Side-chain preferences of a minibinder against holo-[acyl-carrier-protein] synthase

A tryptophan projecting from a helix marked the site on bacterial holo-[acyl-carrier-protein] synthase, amid several arginines, a group of nonpolar side chains and a loop. The structures were modeled rather than measured, so every effect on binding should be read as a prediction.

Target sequence: MMKQLGVDIVAVARIRTLGERYGERFLNRVYSASELSTCDRPDRWQCLAGRWAAKEAVIKLLPSRDLPTLREVEIAPGPEGAPIAVIRGTPWFNCSLSISHERDYAVAVAMVIQGEYGSMYESGDS

Starting 65-residue minibinder: RPKIFIYRPGEEEPTLLGDDVTIDFDAIPRDERVSVIIDDGDDLEVYILTRDEARELVRRVRAAQ

Predicted structure:
């Protein structure tokens, strides 16, 4: 059964500790080169924690069979700069993402966008 | 022998599995996931798994020793 809403919260310290302890071994297992580049900034660990939370939130929306790995769910800039999920190279435009963080925690919400009036609007995104 | 670290949902610090330390996978809700880190010194593996997948992975890693 596919859920319509996924939420995840993650401690920034978890991501920072793993990244500092294991370096590229950890980071390359979880993040694409593009994601690492986007987060190459002073709030790096908050940025990476937000993407971790987003990846987990997206995965919660998916059927339990053949789940992607964290690395296979890429969080990329979408229209107007809002993040989008790219799963195994395929953008998921019907999934709305929002990411927020403070110093110690990051949270992400992922929601499947359903048409209000009929399937035409839900399936006609092309 | 690989080190196995498990983060239960919402935890900041992992549990390192060992002879005296185990995880009660049945206490983890079926709709939640755990983070499993396997460090064998040379390779690092990172998984987000259901409790049943995590139980099976831990069993398989332990059996290969």
């Amino acid at each position: 059964m596919m859920k319509q809403l996924g939420v995840d919260i993650v401690a920034v310290a978890r991501i920072r500790t793993l990244g500092e302890r294991y370096g590229e071994r950890f980071l390359n297992r979880v993040y694409s080169a593009s994601e690492l580049s986007t987060c190459d900034r002073p709030d790096r660990w908050q940025c990476l924690a937000g993407r971790w939370a987003a990846k987990e939130a997206v995965i919660k929306l998916l059927p339990s069979r053949d789940l992607p790995t964290l690395r296979e769910v890429e969080i990329a800039p979408g229209p107007e700069g809002a993040p989008i999920a790219v799963i195994r190279g395929t953008p998921w435009f019907n999934c709305s993402l929002s990411i927020s963080h403070e110093r110690d925690y990051a949270v992400a919400v992922a929601m499947v966008i359903q048409g209000e009036y009929g399937s035409m609007y839900e399936s006609g995104d092309s | 022998r690989p080190k196995i670290f498990i983060y239960r949902p919402g935890e900041e610090e992992p549990t390192l599995l060992g002879d005296d330390v185990t995880i009660d996978f049945d206490a983890i809700p079926r709709d939640e996931r755990v983070s499993v880190i396997i460090d064998d010194g040379d390779d690092l593996e990172v998984y987000i798994l259901t409790r049943d997948e995590a139980r099976e992975l831990v069993r398989r890693v332990r059996a290969a020793q």

At the start, the binder's third strand laid Leu44 against target Tyr22, Arg25 and Phe26, Val46 against Arg29, Val30 and Trp52, and Ile48 against Trp52, Glu56 and Leu70. Binder Tyr7, Glu11 and Ser35 engaged target Arg14, while binder Asp39 formed a salt bridge with target Arg25. All replacements were made in the binder.

The first design, Y7Q with V46Y, was predicted to impair binding. Binder Tyr7 had rested on target Arg14 and Val46 on the patch around target Trp52, but the variant could not be placed reliably. Tyrosine may have been too bulky for that patch, although its effect was inseparable from the loss of the ring at position 7.

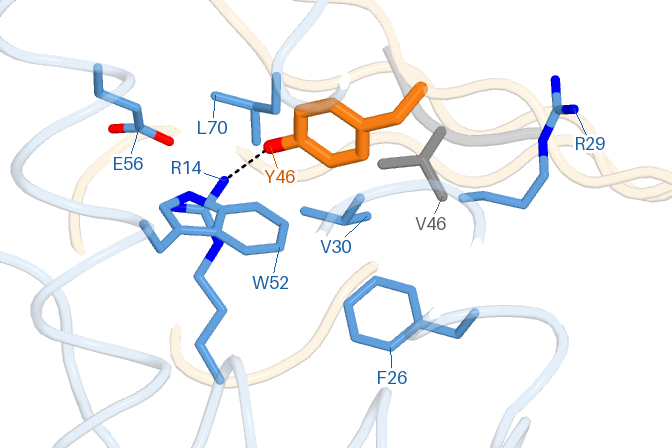
V46Y with target Arg29, Val30 and Trp52, showing the old side chain in gray, the new one in orange and target residues in blue. Throughout, dashed lines are the polar contacts of just the one model drawn; a bond that most other predictions lack is treated as absent in the text.

Combining E11L, D31P and L44R was also computed to be unfavorable, and gave no dependable pose. Binder Asp31 had lacked a stable contact, and Glu11 had made a backbone hydrogen bond to target Arg14. Arginine at position 44 would have put positive charge beside target Arg25, plausibly a poor substitute for leucine's nonpolar packing.

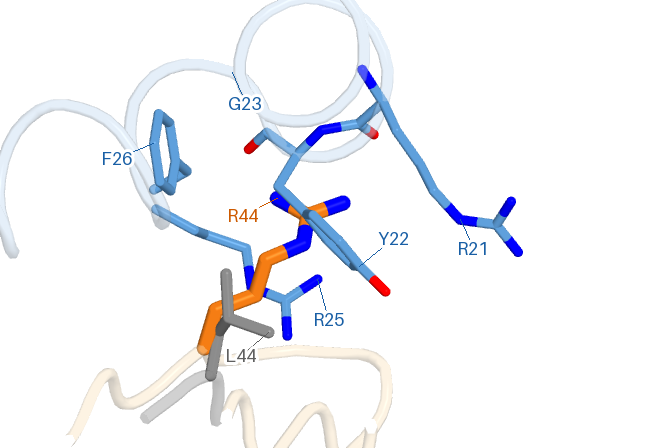
L44R, overlaid on the earlier design's pose, with target Tyr22, Arg25 and Phe26.

With F5V, Y7E, E12I and V46Y, the protein was less likely to bind, by the model. Two aromatic side chains left the binder's first strand, Glu12 was no longer there to hydrogen bond to target Tyr105, and position 46 was again enlarged. The pose was too uncertain to show which mattered.

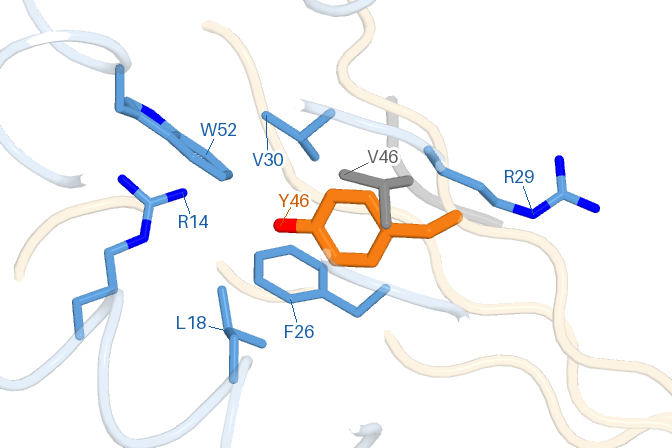
V46Y with target Phe26, Arg29, Val30 and Trp52.

The pair P9D and R33Y was predicted to improve binding, and this became the best design so far. Binder Arg33 had only grazed target Ile59, Lys60 and Leu67, whereas Tyr33 packed against Lys60, and binder Ser35 gained a hydrogen bond to target Glu56. A neutral ring can lie along a lysine without the repulsion that arginine brings. That seemed the likelier benefit, since the new Asp9 sat near the like charges of target Asp8 and Glu56, but neither replacement was tried alone.

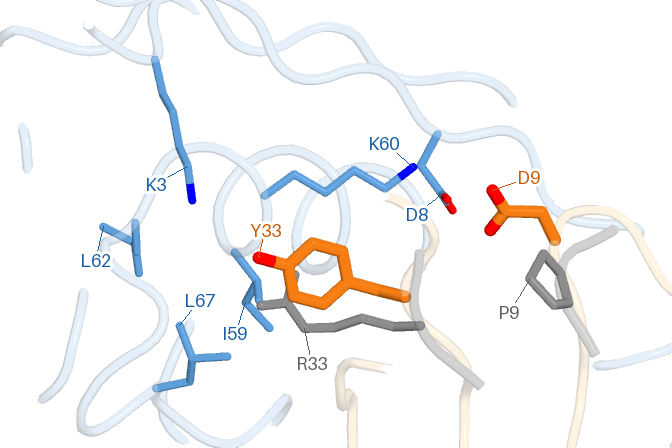
R33Y and P9D with target Asp8, Ile59, Lys60 and Leu67.

Adding E11L, E12D and I37H was computed to be strongly unfavorable. Binder Glu12 had lain against target Ala11 and Ala13, and Ile37 against target Leu18. No credible pose emerged, so a mismatch between polar histidine and that leucine remained only one possible cause.

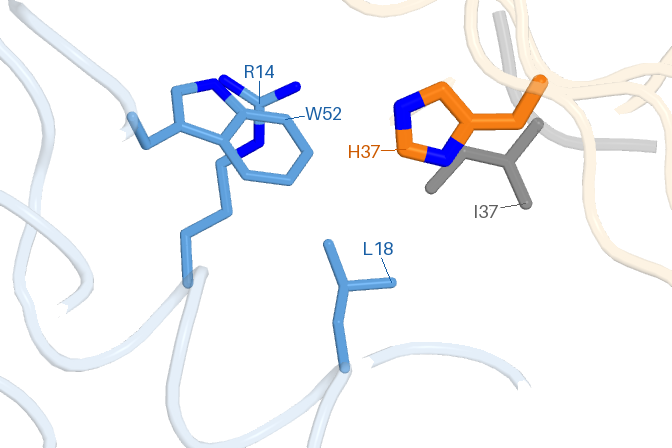
I37H with target Arg14, Leu18 and Trp52.

The single replacement E53Q made binding more likely, by the model, and was carried forward. On the binder's helix, Glu53 had made only glancing contact with target Ser64 and Leu67. Gln53 hydrogen bonded to the Ser64 backbone, and binder Tyr33 now reached Leu67 as well. An amide can donate a hydrogen bond where a carboxylate cannot, which probably explained the gain.

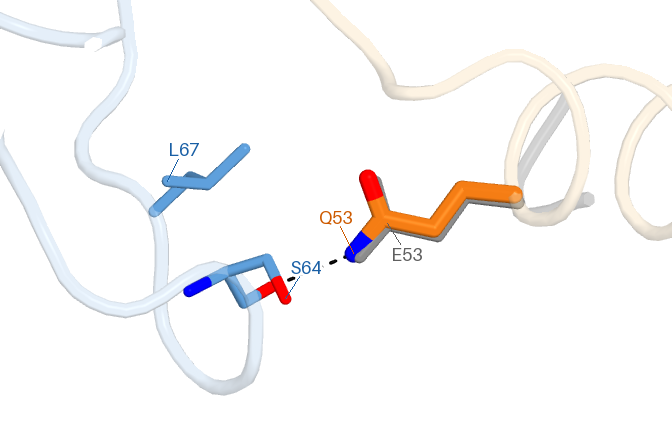
E53Q with target Ser64 and Leu67.

A design bearing E12N and V46S was predicted to impair binding severely and could not be positioned with confidence. Binder Glu12 had contacted target Ala13, and Val46 had covered target Arg29, Val30 and Trp52. Small, polar serine would offer that patch little nonpolar surface, though the loop replacement may also have contributed.

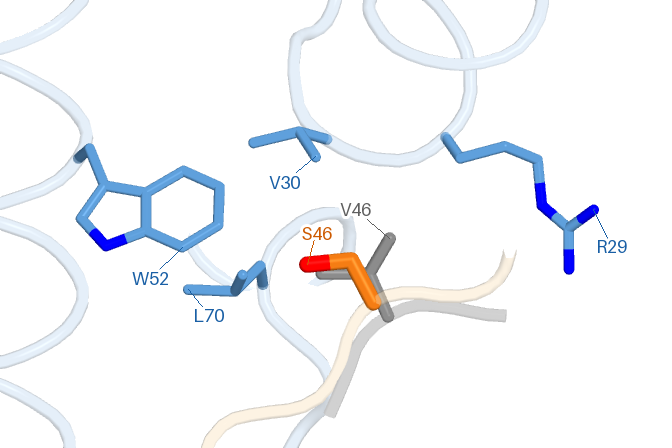
V46S with target Arg29, Val30, Trp52 and Leu70.

Together, T15V, I23A, Y33R and Q53E left the protein far less likely to bind, by the model. Binder positions 15 and 23 had no lasting contact before or after. Arg33 exchanged the tyrosine's packing for a positive charge near target Lys60, Glu53 lost the bond to target Ser64, and binder Glu11 lost its backbone bond to target Arg14. The two reversions were therefore the likeliest causes.

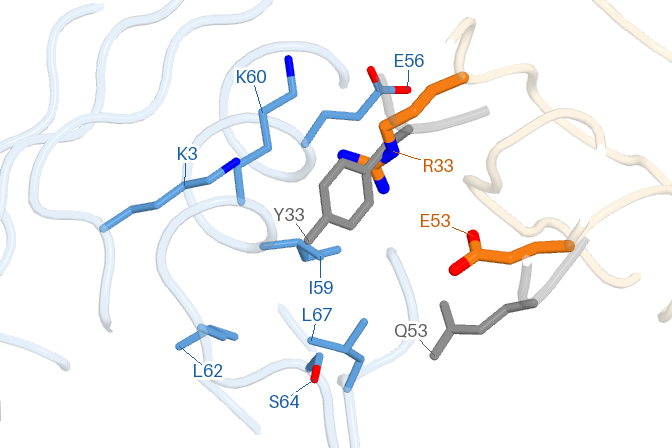
Y33R and Q53E with target Ile59, Lys60, Ser64 and Leu67.

The set E11D, E12V and Y47R was computed to be favorable and gave a new best design so far. Binder Asp11 and Val12 kept their predecessors' contacts with target Arg14 and Ala13. On the third strand, Tyr47 had made no consistent contact, but Arg47 hydrogen bonded to the backbone of target Leu67 and lay against Thr69. Arginine's reach and hydrogen bond donors may have suited that loop. Binder Asp43 also gained a backbone bond to target Arg25, and third-strand packing increased, although Tyr33 slipped from target Leu67 and Asp39 from target Tyr22.

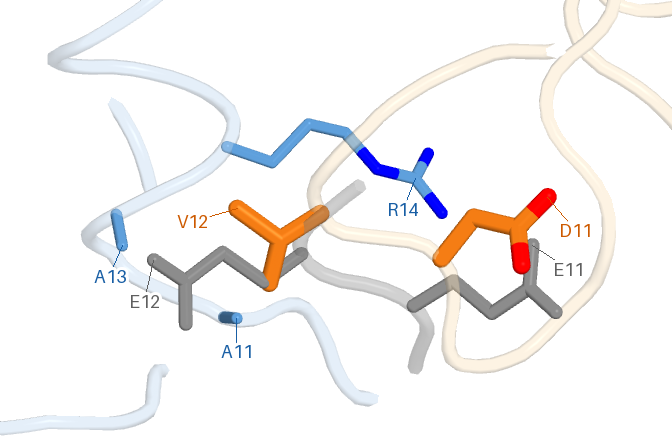
E12V and E11D with target Ala11, Ala13 and Arg14.

Predicted binding was greatly impaired by F5M, S35D, T50S and Q53K. Binder Met5 gained packing with target Tyr22, and Asp35 formed a salt bridge with target Arg14 while resting on Trp52. However, Asp35 also approached the negative target Glu56, and neither Ser50 nor Lys53 held on to target Ser64. Repulsion and lost contacts may have outweighed the new interactions.

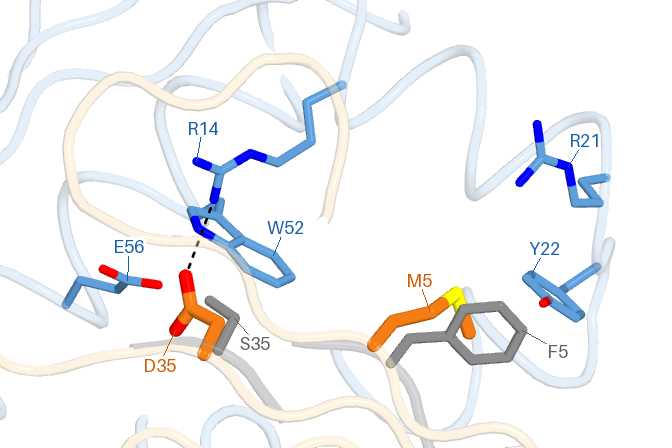
S35D and F5M with target Arg14, Tyr22, Trp52 and Glu56.

The design with R8F, D11E and Q53D was computed to be highly unfavorable. Binder Glu11 preserved its backbone bond to target Arg14, but Phe8 lost the one that Arg8 had made. Asp53, shorter than glutamine and lacking a side-chain donor, merely brushed target Ser64, and binder Tyr33 shifted from target Lys60 to Leu67. The cost was probably spread over several places.

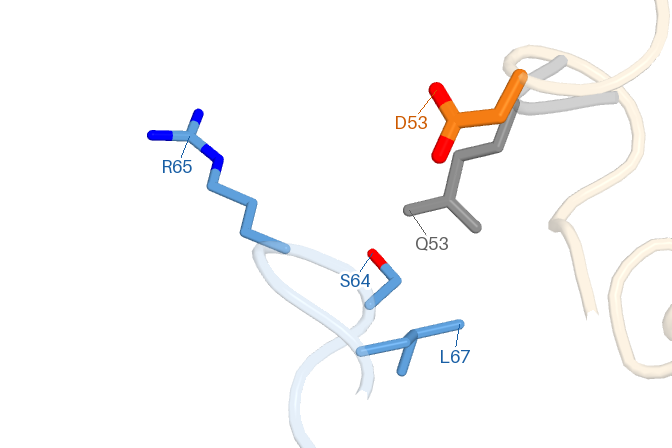
Q53D with target Ser64, Arg65 and Leu67.

On its own, D42E was computed to be neutral and was not retained. Either acid in this binder loop only skimmed target Arg25, so an extra methylene group apparently offered nothing.

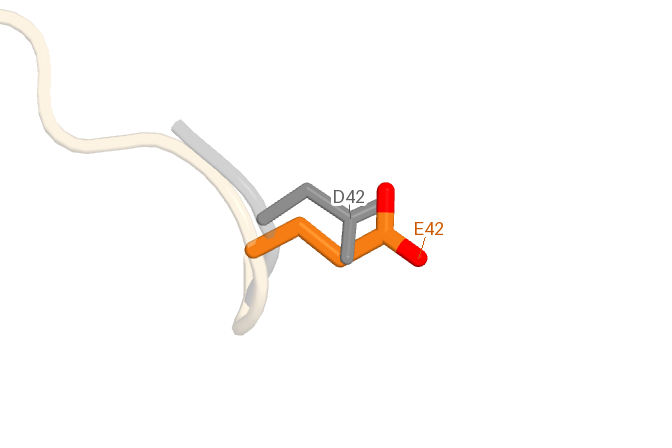
D42E, with no target residue near enough to be drawn.

Introducing Y7E, S35Y and I37W made binding much less likely, by the model. Binder Tyr7 had covered target Arg14 and Leu18, Ile37 had also met Leu18, and Ser35 had lightly touched Arg14 and Trp52. Two large rings on the second strand may have crowded this surface, but there was no trustworthy pose to confirm it.

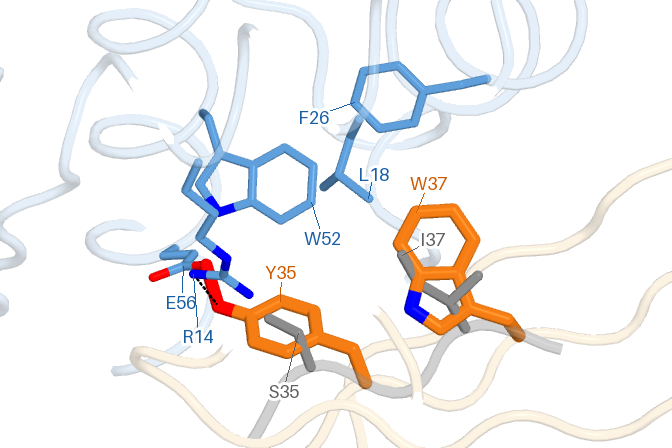
S35Y and I37W with target Arg14, Leu18, Phe26 and Trp52.

Two loop replacements, L17V and P29A, were predicted to impair binding. Neither position engaged the target steadily in either design, so the contacts did not explain the result.

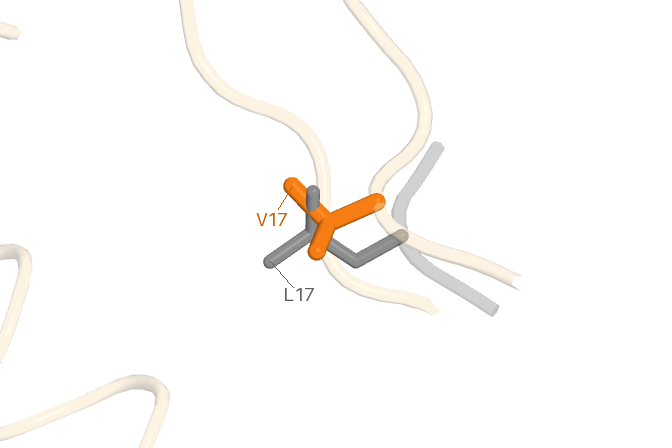
L17V, with no target residue close enough to show.

The combination of Y33R, S35A and V46I was computed to be very unfavorable. Binder Arg33 still lay against target Lys60, and Ala35 just reached target Trp52. Ile46 met target Phe26 and Arg29, giving up valine's contacts with Val30, Trp52 and Leu70. The hydrogen bonds from binder Asp43 to target Arg25 and from binder Arg47 to target Leu67 also disappeared, suggesting that the third strand was less well seated.

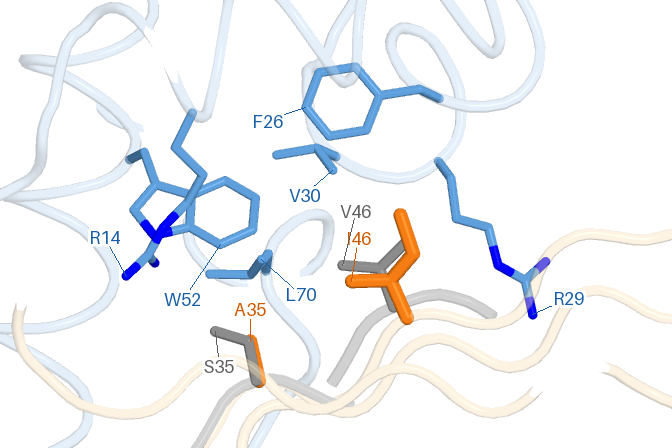
V46I and S35A with target Phe26, Arg29, Val30 and Trp52.

By the model, Y33W with T50H made the protein less likely to bind. Binder Trp33 spread over target Ile59, Lys60 and Leu67, where tyrosine had engaged only Lys60, while His50 lost threonine's faint contact with target Ser64. Broader packing was thus no guarantee of improvement, and the contacts gave no clear cause.

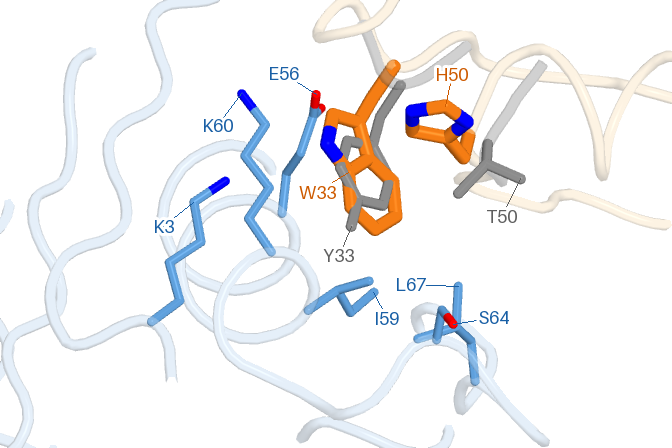
Y33W and T50H with target Ile59, Lys60, Ser64 and Leu67.

A design containing F5G, V21E, S35A and V46I was predicted to improve binding, and all four were kept. Binder Gly5 and Glu21 had no persistent contacts, and Ala35, like serine, lightly touched target Arg14 and Trp52. Ile46 traded target Val30 and Leu70 for Phe26 while keeping Arg29 and Trp52. Binder Ile37 moved from target Leu18 to Tyr22, and Leu44 regained target Arg25. Because S35A and V46I had fared poorly alongside Y33R, the arginine was a plausible cause of that earlier loss, although F5G and V21E might instead have made the difference.

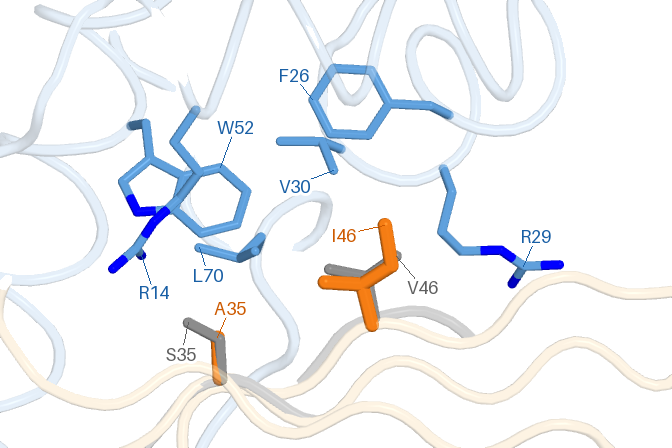
V46I and S35A with target Arg14, Phe26, Arg29 and Trp52.

The replacements P14S, R47K and I48L were computed to be sharply unfavorable. Binder Lys47 lost arginine's hold on target Leu67 and Thr69, and Leu48 kept only target Glu56, where isoleucine had also covered Trp52, Ile59 and Leu70. Binder Ser14 and Tyr7 gained contacts, but two backbone bonds to target Arg14 vanished. The third strand seemed to depend on side-chain shape as well as on charge and hydrophobicity.

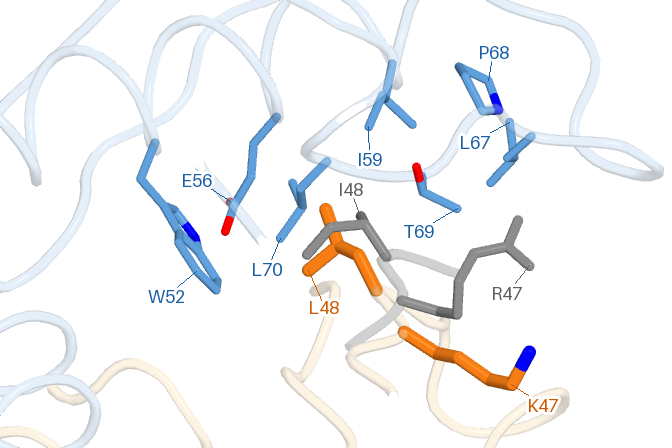
I48L and R47K with target Trp52, Glu56, Ile59, Leu67 and Thr69.

The best design overall carried F5G, P9D, E11D, E12V, V21E, R33Y, S35A, V46I, Y47R and E53Q, and was far more likely to bind than the starting protein, by the model.

Its sequence was: RPKIGIYRDGDVEPTLLGDDETIDFDAIPRDEYVAVIIDDGDDLEIRILTRDQARELVRRVRAAQ

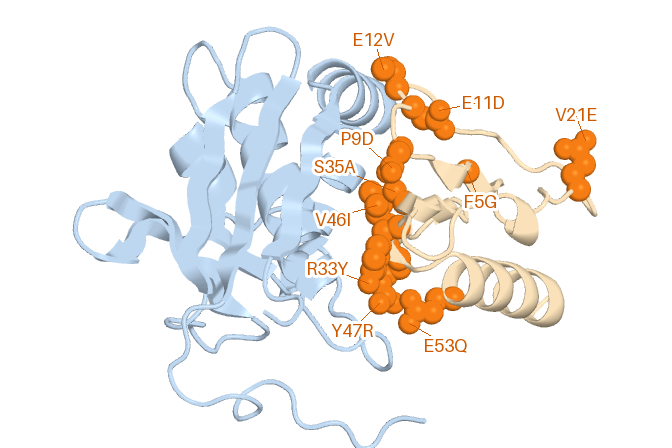
The whole final complex, with the target in pale blue, the binder in pale orange and side chains that differ from the start as orange spheres.

The predictions favored an interface carried by aliphatic side chains on the binder's third strand: Leu44 against target Tyr22, Arg25 and Phe26, valine or isoleucine at position 46 near target Arg29 and Trp52, and Ile48 across target Trp52, Glu56, Ile59 and Leu70. Around this core, they favored hydrogen bond donors facing the target's loop backbone, namely binder Arg47 and Gln53, and a binder tyrosine at position 33 against target Lys60. The best design also kept binder Tyr7 and the backbone bonds of positions 8 and 11 at target Arg14, a small uncharged residue at 35, nonpolar Ile37, and salt bridges from Glu13 and Asp39 to target Arg21 and Arg25.

The predictions disfavored binders with tyrosine or serine at 46, arginine at 33 or 44, a charged residue at 53, aspartate at 35, aromatic rings at 35 or 37, Lys47 with Leu48, or the loss of Tyr7. Only the benefit of Gln53 was isolated by a single replacement; the other preferences were inferred from modeled contacts and from replacements made in groups.